Nanobody mutations at a helical site on a DUF3791 protein

The chemical problem at this site is that greasy and polar groups sit side by side. On the target, a DUF3791 domain-containing protein from Bacteroidales, helices and a short loop present leucine, valine and isoleucine among charged and amide side chains. A binder has to cover the nonpolar surface while compensating any polar group it takes away from water.

None of these binders has been made or assayed, so all structures and binding effects are predictions.

Target sequence: MSQKERATEFVVFCIENLADRLGVPGSVIFNKLNSIGAISGFLYPSYESLHTQSKEYILDEIQTYISSHNLSIKL

Starting nanobody (VHH) sequence: QVQLQESGGGLVQPGGSLRLSCAASGFTVRDYYMSWVRQAPGEGREWVSSISQGGGDTYYADSVKGRFTIARDNVKNTLYLLMDSLKSDDTAVYYCARVDFSYRGDTSWGQGTQVTVSS

Co-folded model of the target and the binder:
């Protein structure tokens, strides 16, 4: 499996597990992350550093990214 | 205390229209990402539509694009789902949800309103 394919599986993992954490369908998560450019701008670039971390740590980092992005946009 | 109360469901014939309302209290609808999610009997929950914080962007599932419109009224603190050209496949309980994606954020759900599309 290529590096790109492994990173894509990681992105799917993040979406599905954040959806489970928040109790929403995965498409809600995908649409939110895509709306702020987080798929290509955060998840793919962070694959190497994040994919070896615990699920809980990964999901916390995603939510922290969303929080930081929302503050930046709203200013 | 956060509360969401859906209303406006009912029985309608195919091709008909309905407007669902979600009255919110304990928070300002404008400040949150809000979604409509539906659940047909024996099925999982299906995302229908969302509106961004601030209201600049709206999103729709492919199955409802062109037929449904999400909107909000900031004066009434109410979220709407305008449903046109209804089909039997749209029969479900429709839930309004406030989704807080931030660190330690959560999801708040209403109790749902039944929509039945039947000839």
């Amino acid at each position: 499996m290529s590096q790109k394919e492994r990173a894509t599986e990681f992105v799917v993992f993040c979406i599905e597990n954040l959806a489970d954490r928040l109790g929403v369908p995965g498409s809600v998560i995908f649409n939110k992350l895509n709306s702020i450019g987080a798929i290509s701008g955060f998840l793919y670039p962070s694959y190497e550093s994040l994919h070896t971390q615990s699920k809980e740590y990964i999901l916390d980092e995603i939510q922290t990214y969303i929080s930081s992005h929302n503050l930046s946009i709203k200013l | 205390q956060v509360q969401l109360q859906e209303s406006g469901g009912g029985l309608v014939q195919p091709g008909g229209s309905l407007r669902l309302s979600c009255a919110a209290s304990g928070f300002t609808v404008r400040d949150y990402y809000m979604s409509w999610v539906r659940q047909a009997p024996g099925e999982g929950r299906e995302w229908v539509s969302s509106i961004s914080q601030g209201g600049g962007d709206t999103y729709y599932a492919d199955s409802v694009k062109g037929r449904f419109t999400i909107a909000r009224d900031n004066v009434k603190n109410t979220l709407y789902l305008l449903m046109d050209s209804l089909k039997s496949d749209d029969t479900a309980v429709y839930y309004c949800a406030r989704v807080d994606f931030s660190y330690r954020g959560d999801t708040s759900w209403g109790q749902g309103t039944q929509v039945t599309v039947s000839s």

Numbering runs sequentially along each chain, with no antibody scheme, and residues are the binder's unless labelled as the target's. Each variant is compared with the parent sequence, meaning the best design so far.

1. T107->I changes a CDR3 threonine that hydrogen-bonds to the backbone of target L22 and rests against target V24. So here's the deal with this variant: it is predicted to bind far worse, and the parent sequence stays. The model cannot place it reliably, so there are no new contacts to read. Isoleucine keeps the branching but lacks the hydroxyl, which may be part of the cost.

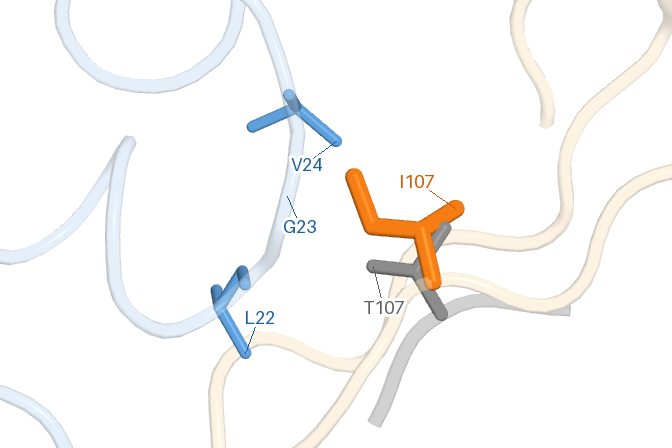
T107->I laid onto the parent's pose, with the old side chain gray, the new one orange, and target L22, G23 and V24 blue. Only one of the repeated predictions is pictured each time, with dashes for its possible hydrogen bonds; the text follows the consensus of the predictions, so the two can differ.

2. Q53->D replaces a CDR2 glutamine that only grazes target N70 and K74. The predicted binding outcome, compared with the parent sequence, is a gain, and the mutation is carried forward. D53 forms a salt bridge with target K32, while Y103 picks up target Q63 and V99 leaves target V24. The likely benefit is that a nearly idle position now supplies a counter-charge for the lysine.

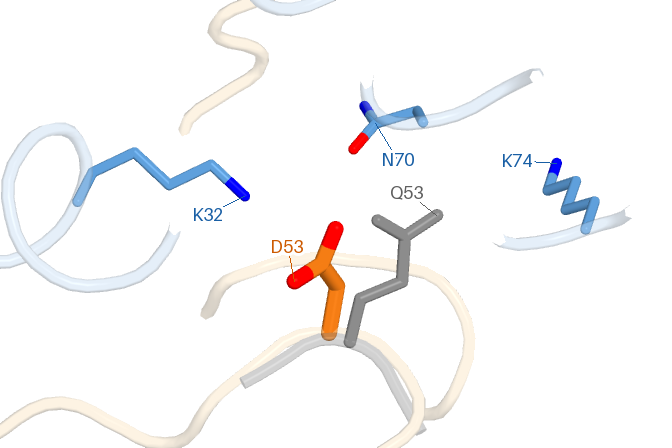
Q53->D with target K32, N70 and K74.

3. Y33->L swaps out a CDR1 tyrosine that lies against target K32. For this mutation, modelled binding improves, and L33 joins the parent sequence. The leucine contacts target V28, Y59 meets that valine too and hydrogen-bonds to target N31, and V99 reaches target L22. In exchange, W47 gives up target S27 and V28, and Y103 leaves target D60. A smaller aliphatic side chain plausibly lets this face settle more snugly around the valine.

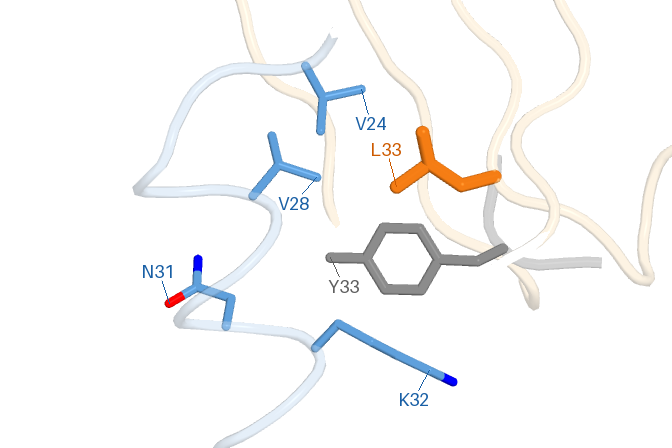
Y33->L with target V24, V28, N31 and K32.

4. T107->Y puts an aromatic ring in place of the CDR3 threonine bonded to the backbone of target L22. This variant is expected to bind far worse and is dropped. Y107 contacts target L22 and hydrogen-bonds to the backbone of target L22 and G23, but the pose shifts. R104 ends up near the like-charged target R21, S102 loses its bond to target Q63, and Y103 leaves target T64. A hydroxyl apparently isn't enough when the group carrying it displaces the loop.

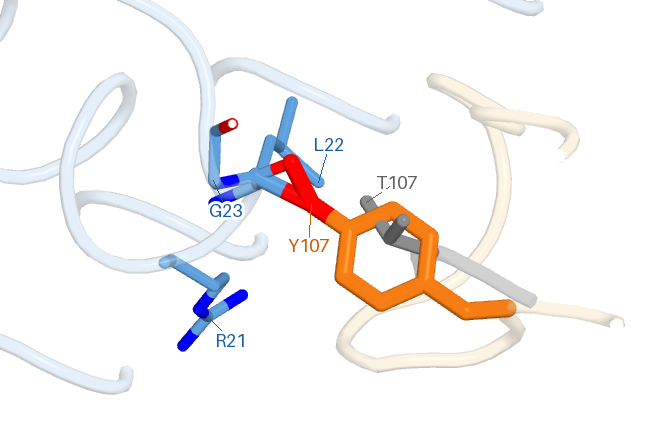
T107->Y with target R21, L22 and G23.

5. D106->F replaces a CDR3 aspartate that has only marginal contact with target L22. Against the parent sequence, the computed outcome is a loss, so aspartate stays. The phenylalanine hardly engages that leucine either, although R104 gains a salt bridge with target D60. The contacts don't explain the loss, but a large hydrophobe with little to bury against could be a liability.

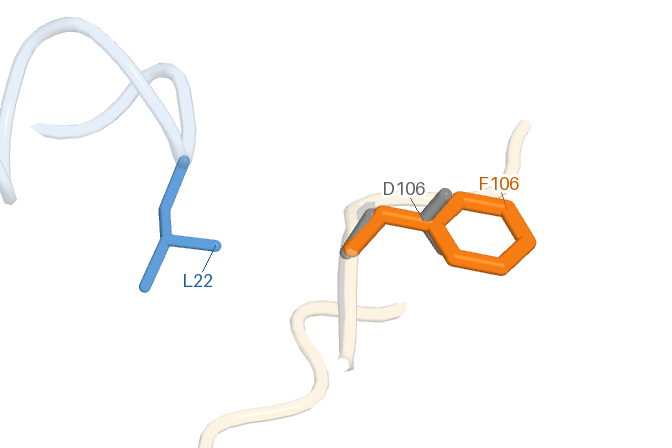
D106->F with target L22.

6. Y103->V shrinks a CDR3 residue that leans on target T64 and uses its backbone to hydrogen-bond with target S67 and the backbone of target Q63. Here predicted binding worsens sharply, and the mutation is not kept. V103 makes just a backbone bond to target Q63, and S102 and G105 lose theirs. R104 pairs with target D60 but also approaches target R21. My reading is that tyrosine supports a loop shape that a short, branched residue cannot maintain.

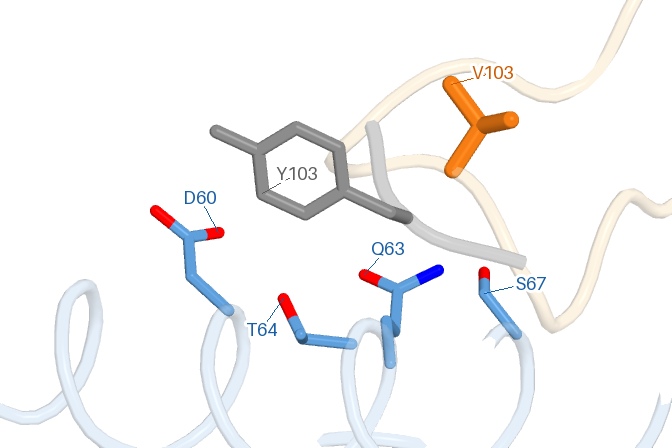
Y103->V with target D60, Q63, T64 and S67.

7. D53->N substitutes an amide for the CDR2 carboxylate paired with target K32. The story with this variant is weaker predicted binding, so D53 remains. The salt bridge is gone, and asparagine merely brushes the lysine. Because the two side chains are almost the same size, this is good evidence that the charge is what counts here.

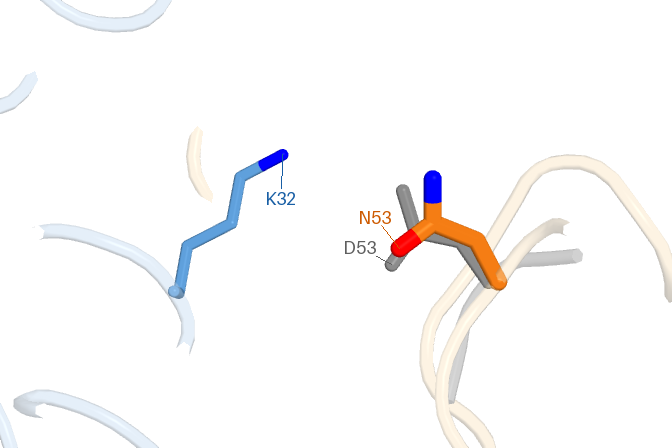
D53->N with target K32.

8. F101->Y adds a hydroxyl to the CDR3 ring nestled among target L22, I29, K32 and I66, at a position whose backbone bonds to target Q63. The modelled outcome relative to the parent sequence is a large loss, and phenylalanine stays. Tyrosine keeps all of those contacts except target L22. The pocket probably has neither room nor a polar partner for the hydroxyl, which is costly to strip of water.

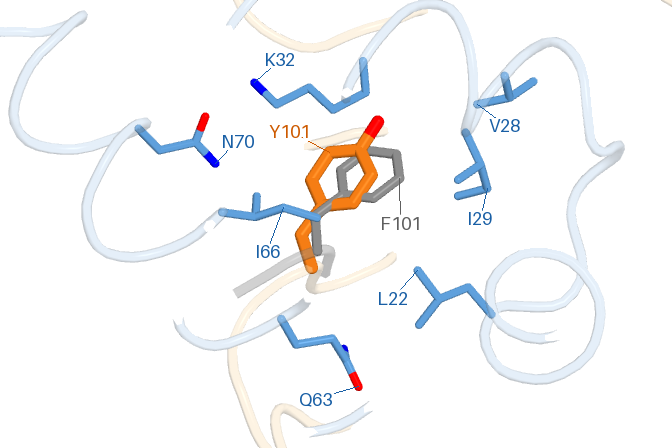
F101->Y with target residues including L22, I29, K32 and I66.

9. G105->A and T107->S come together in CDR3, where the glycine backbone bonds to target Q63 and the threonine to the backbone of target L22. With this pair, computed binding worsens, and neither is kept. Both bonds disappear, leaving A105 skimming target R21 and S107 skimming target L22. Y103 also loses its hold on target Q63, T64 and S67. Alanine may restrict the turn, or serine may position its hydroxyl less firmly, but the two effects can't be separated.

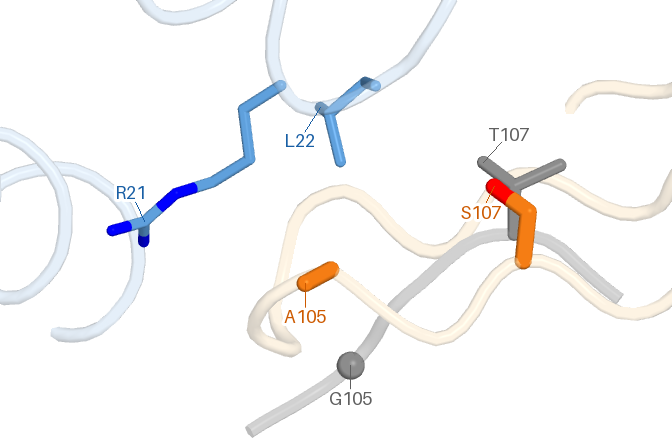
G105->A and T107->S, with the old binder laid onto the new pose, beside target R21 and L22.

10. D100->V alters a CDR3 aspartate that scarcely reaches target L22 and Q63. The deal here is that the variant is predicted to bind much worse, so it is set aside. V100 makes a backbone bond to target Q63, but S102 loses its own. Y103 trades its backbone-to-backbone bond with that glutamine for a different hydrogen bond and leaves target T64. The aspartate may help shape the loop despite having so little direct contact.

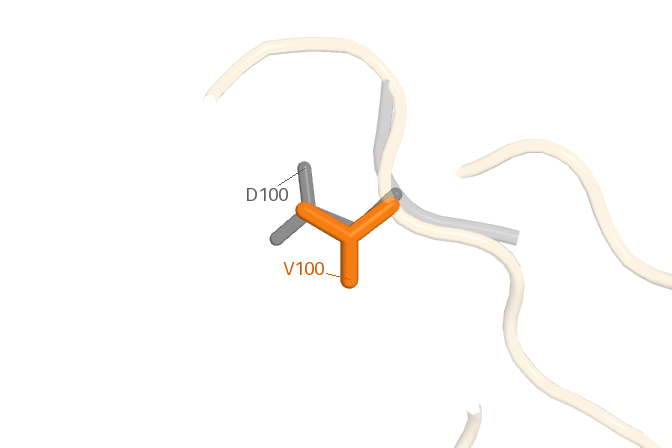
D100->V, with no target residue close enough to be drawn.

11. V99->I and F101->L change the CDR3 valine touching target L22 and the ring that sits among target L22, I29, K32 and I66. Taking the parent sequence as the reference, the predicted result is a large loss, and both are discarded. I99 still touches target L22, but L101 loses target L22 and I29, and the G105 and T107 hydrogen bonds vanish. An underfilled pocket and a nudged loop could both contribute, though this variant alone can't divide the blame.

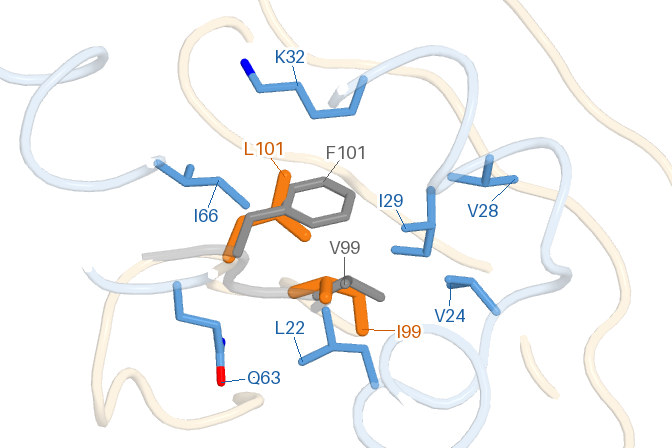
V99->I and F101->L with target residues including L22, V24, I29, K32 and I66.

12. S102->L enlarges a CDR3 serine whose backbone bonds to target Q63. As for the consequences, modelled binding falls steeply, and serine is retained. Leucine makes the same backbone bond, so the contacts offer no explanation. Possibly a small polar residue suits the loop's conformation or its exposure to water.

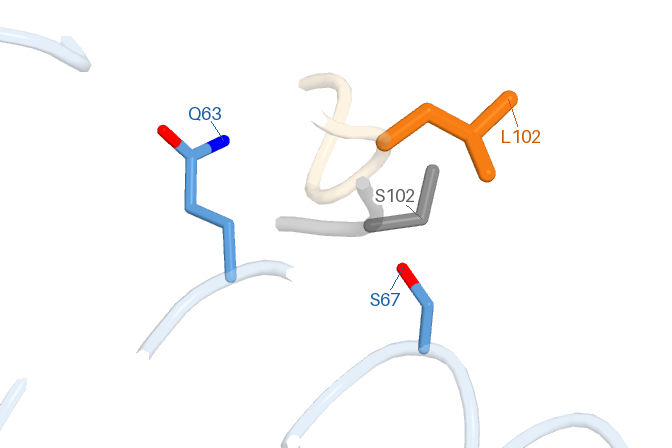
S102->L with target Q63 and S67.

13. F101->L, now alone, replaces the ring that contacts target L22, I29, K32 and I66. This variant is expected to bind worse, leaving the parent sequence unchanged. Leucine keeps target K32 and I66 and the backbone bond to target Q63, but again misses target L22 and I29. Together with the tyrosine result, that suggests a pocket fitted to an unsubstituted ring. The loss is milder than in variant 11, implying that V99->I adds harm there.

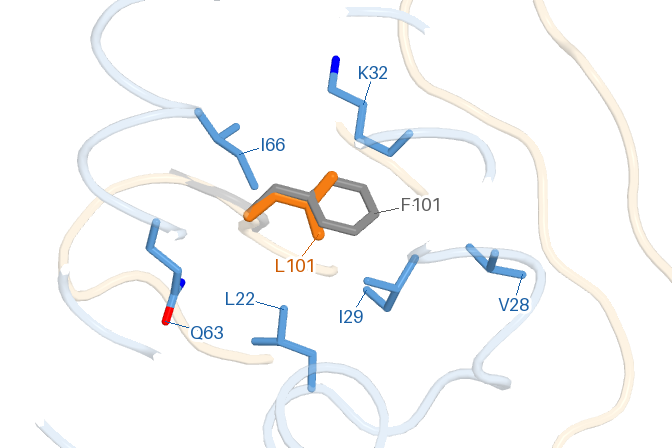
F101->L with target L22, V28, I29, K32, Q63 and I66.

14. S50->K lengthens a CDR2 serine that only just reaches target V24. Next to the parent sequence, the computed outcome is a loss, and the mutation is dropped. Lysine makes only glancing contact with target V28 and N31. L33 and Y59 lose target V28 and Y59 loses its bond to target N31, while W47 and V99 gain target V24 and F101 gains target V28. The longer side chain seems to disturb its neighbours while adding little itself.

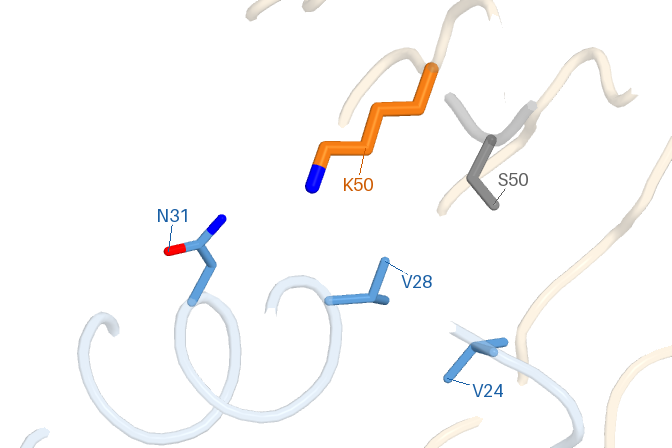
S50->K with target V24, V28 and N31.

15. D53->E and D106->R change the CDR2 aspartate paired with target K32 and the CDR3 aspartate at the fringe of target L22. For these two mutations, predicted binding improves, and both enter the parent sequence. E53 preserves the salt bridge, and R106 lies against target R21 despite their like charges. Arginines can stack their flat guanidinium groups, which may offset the repulsion, and glutamate may reach the lysine more comfortably. Neither mutation can take sole credit.

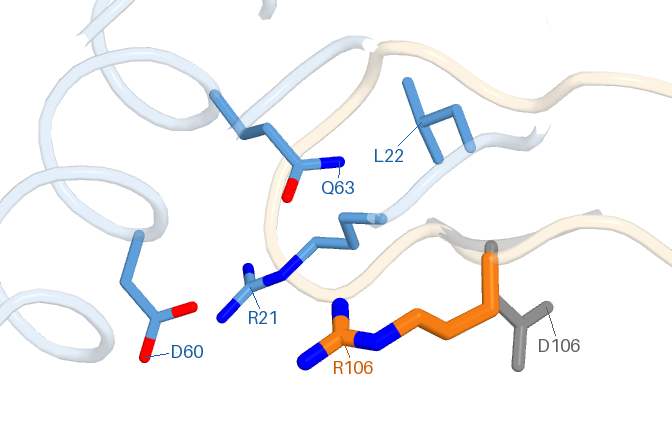
D106->R with target R21, L22, D60 and Q63.

16. S50->N puts an amide at the CDR2 serine that grazes target V24. Here's how this variant comes out: it binds far worse in the prediction, so serine stays. Asparagine only skirts target V24, P25 and V28. V99 gains target V24, but the L33 and Y59 contacts are lost just as with lysine. Two chemically different replacements causing the same disruption point to a size limit.

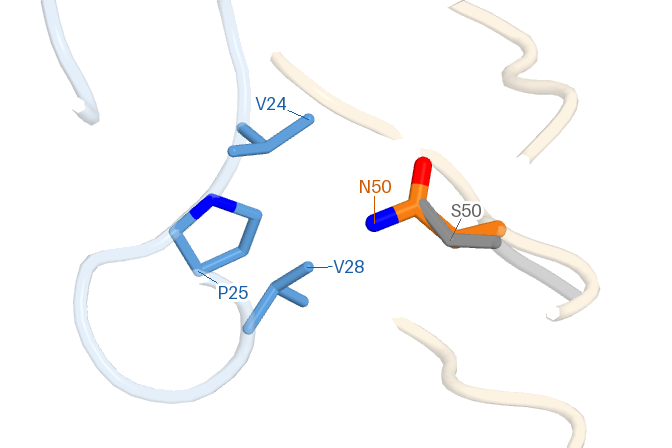
S50->N with target V24, P25 and V28.

17. R106->Q neutralizes the CDR3 arginine lying against target R21. The predicted outcome, compared with the parent sequence, is a loss, and arginine is kept. Glutamine finds no lasting contact with the target, which suggests that the arginine's packing outweighs the repulsion. This supports R106 over glutamine, without showing how much E53 contributes in variant 15.

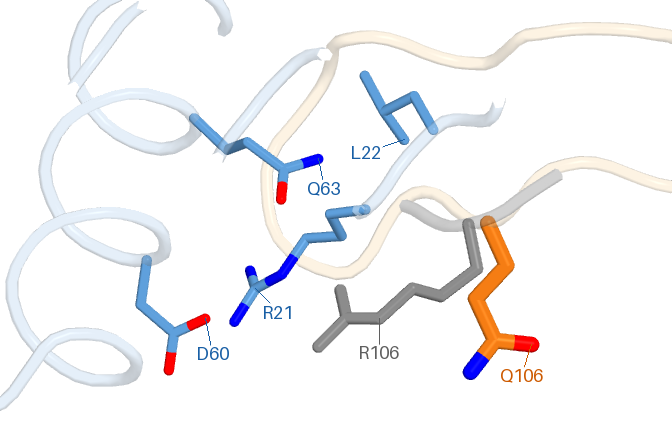
R106->Q with target R21, L22, D60 and Q63.

The best design overall is variant 15, which carries Y33->L, Q53->E and D106->R relative to the start. It is predicted to bind far better than the starting nanobody, and its interface is modelled with confidence.

Final sequence: QVQLQESGGGLVQPGGSLRLSCAASGFTVRDYLMSWVRQAPGEGREWVSSISEGGGDTYYADSVKGRFTIARDNVKNTLYLLMDSLKSDDTAVYYCARVDFSYRGRTSWGQGTQVTVSS

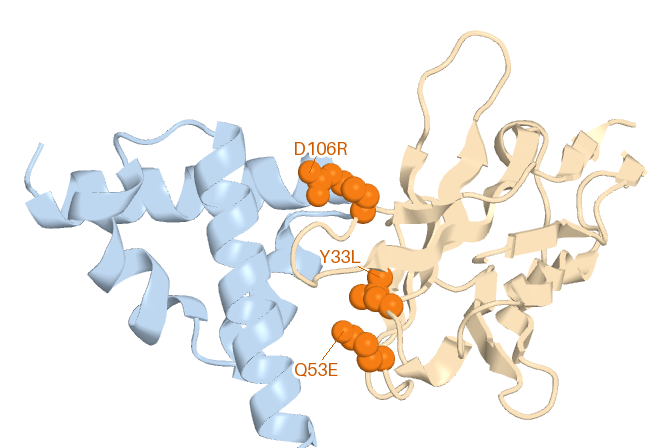
The whole final complex, with the target pale blue, the binder pale orange, and side chains that differ from the start as orange spheres.

So what does this target want? The predictions favor an interface carried mainly by CDR3. Phenylalanine at 101 fills the pocket formed by target L22, I29, K32 and I66, with valine at 99 alongside. The backbones of D100 through Y103, plus G105, hydrogen-bond to target Q63. Tyrosine at 103 also covers target T64, and a compact threonine at 107 bonds to the backbone of target L22.

Around that core, the models favor an acid at 53 for target K32, leucine at 33 for target V28, and arginine at 106 against target R21. Y59 adds contacts with target V28 and N31, and framework W47 rests on target P25. The predictions disfavor tyrosine or leucine at 101, bulkier residues at 50 and 107, valine at 103, and hydrophobic replacements at 100, 102 and 106. Be careful with positions like 50 and 100, where the original side chain hardly meets the target and yet a mutation can sharply reduce predicted binding.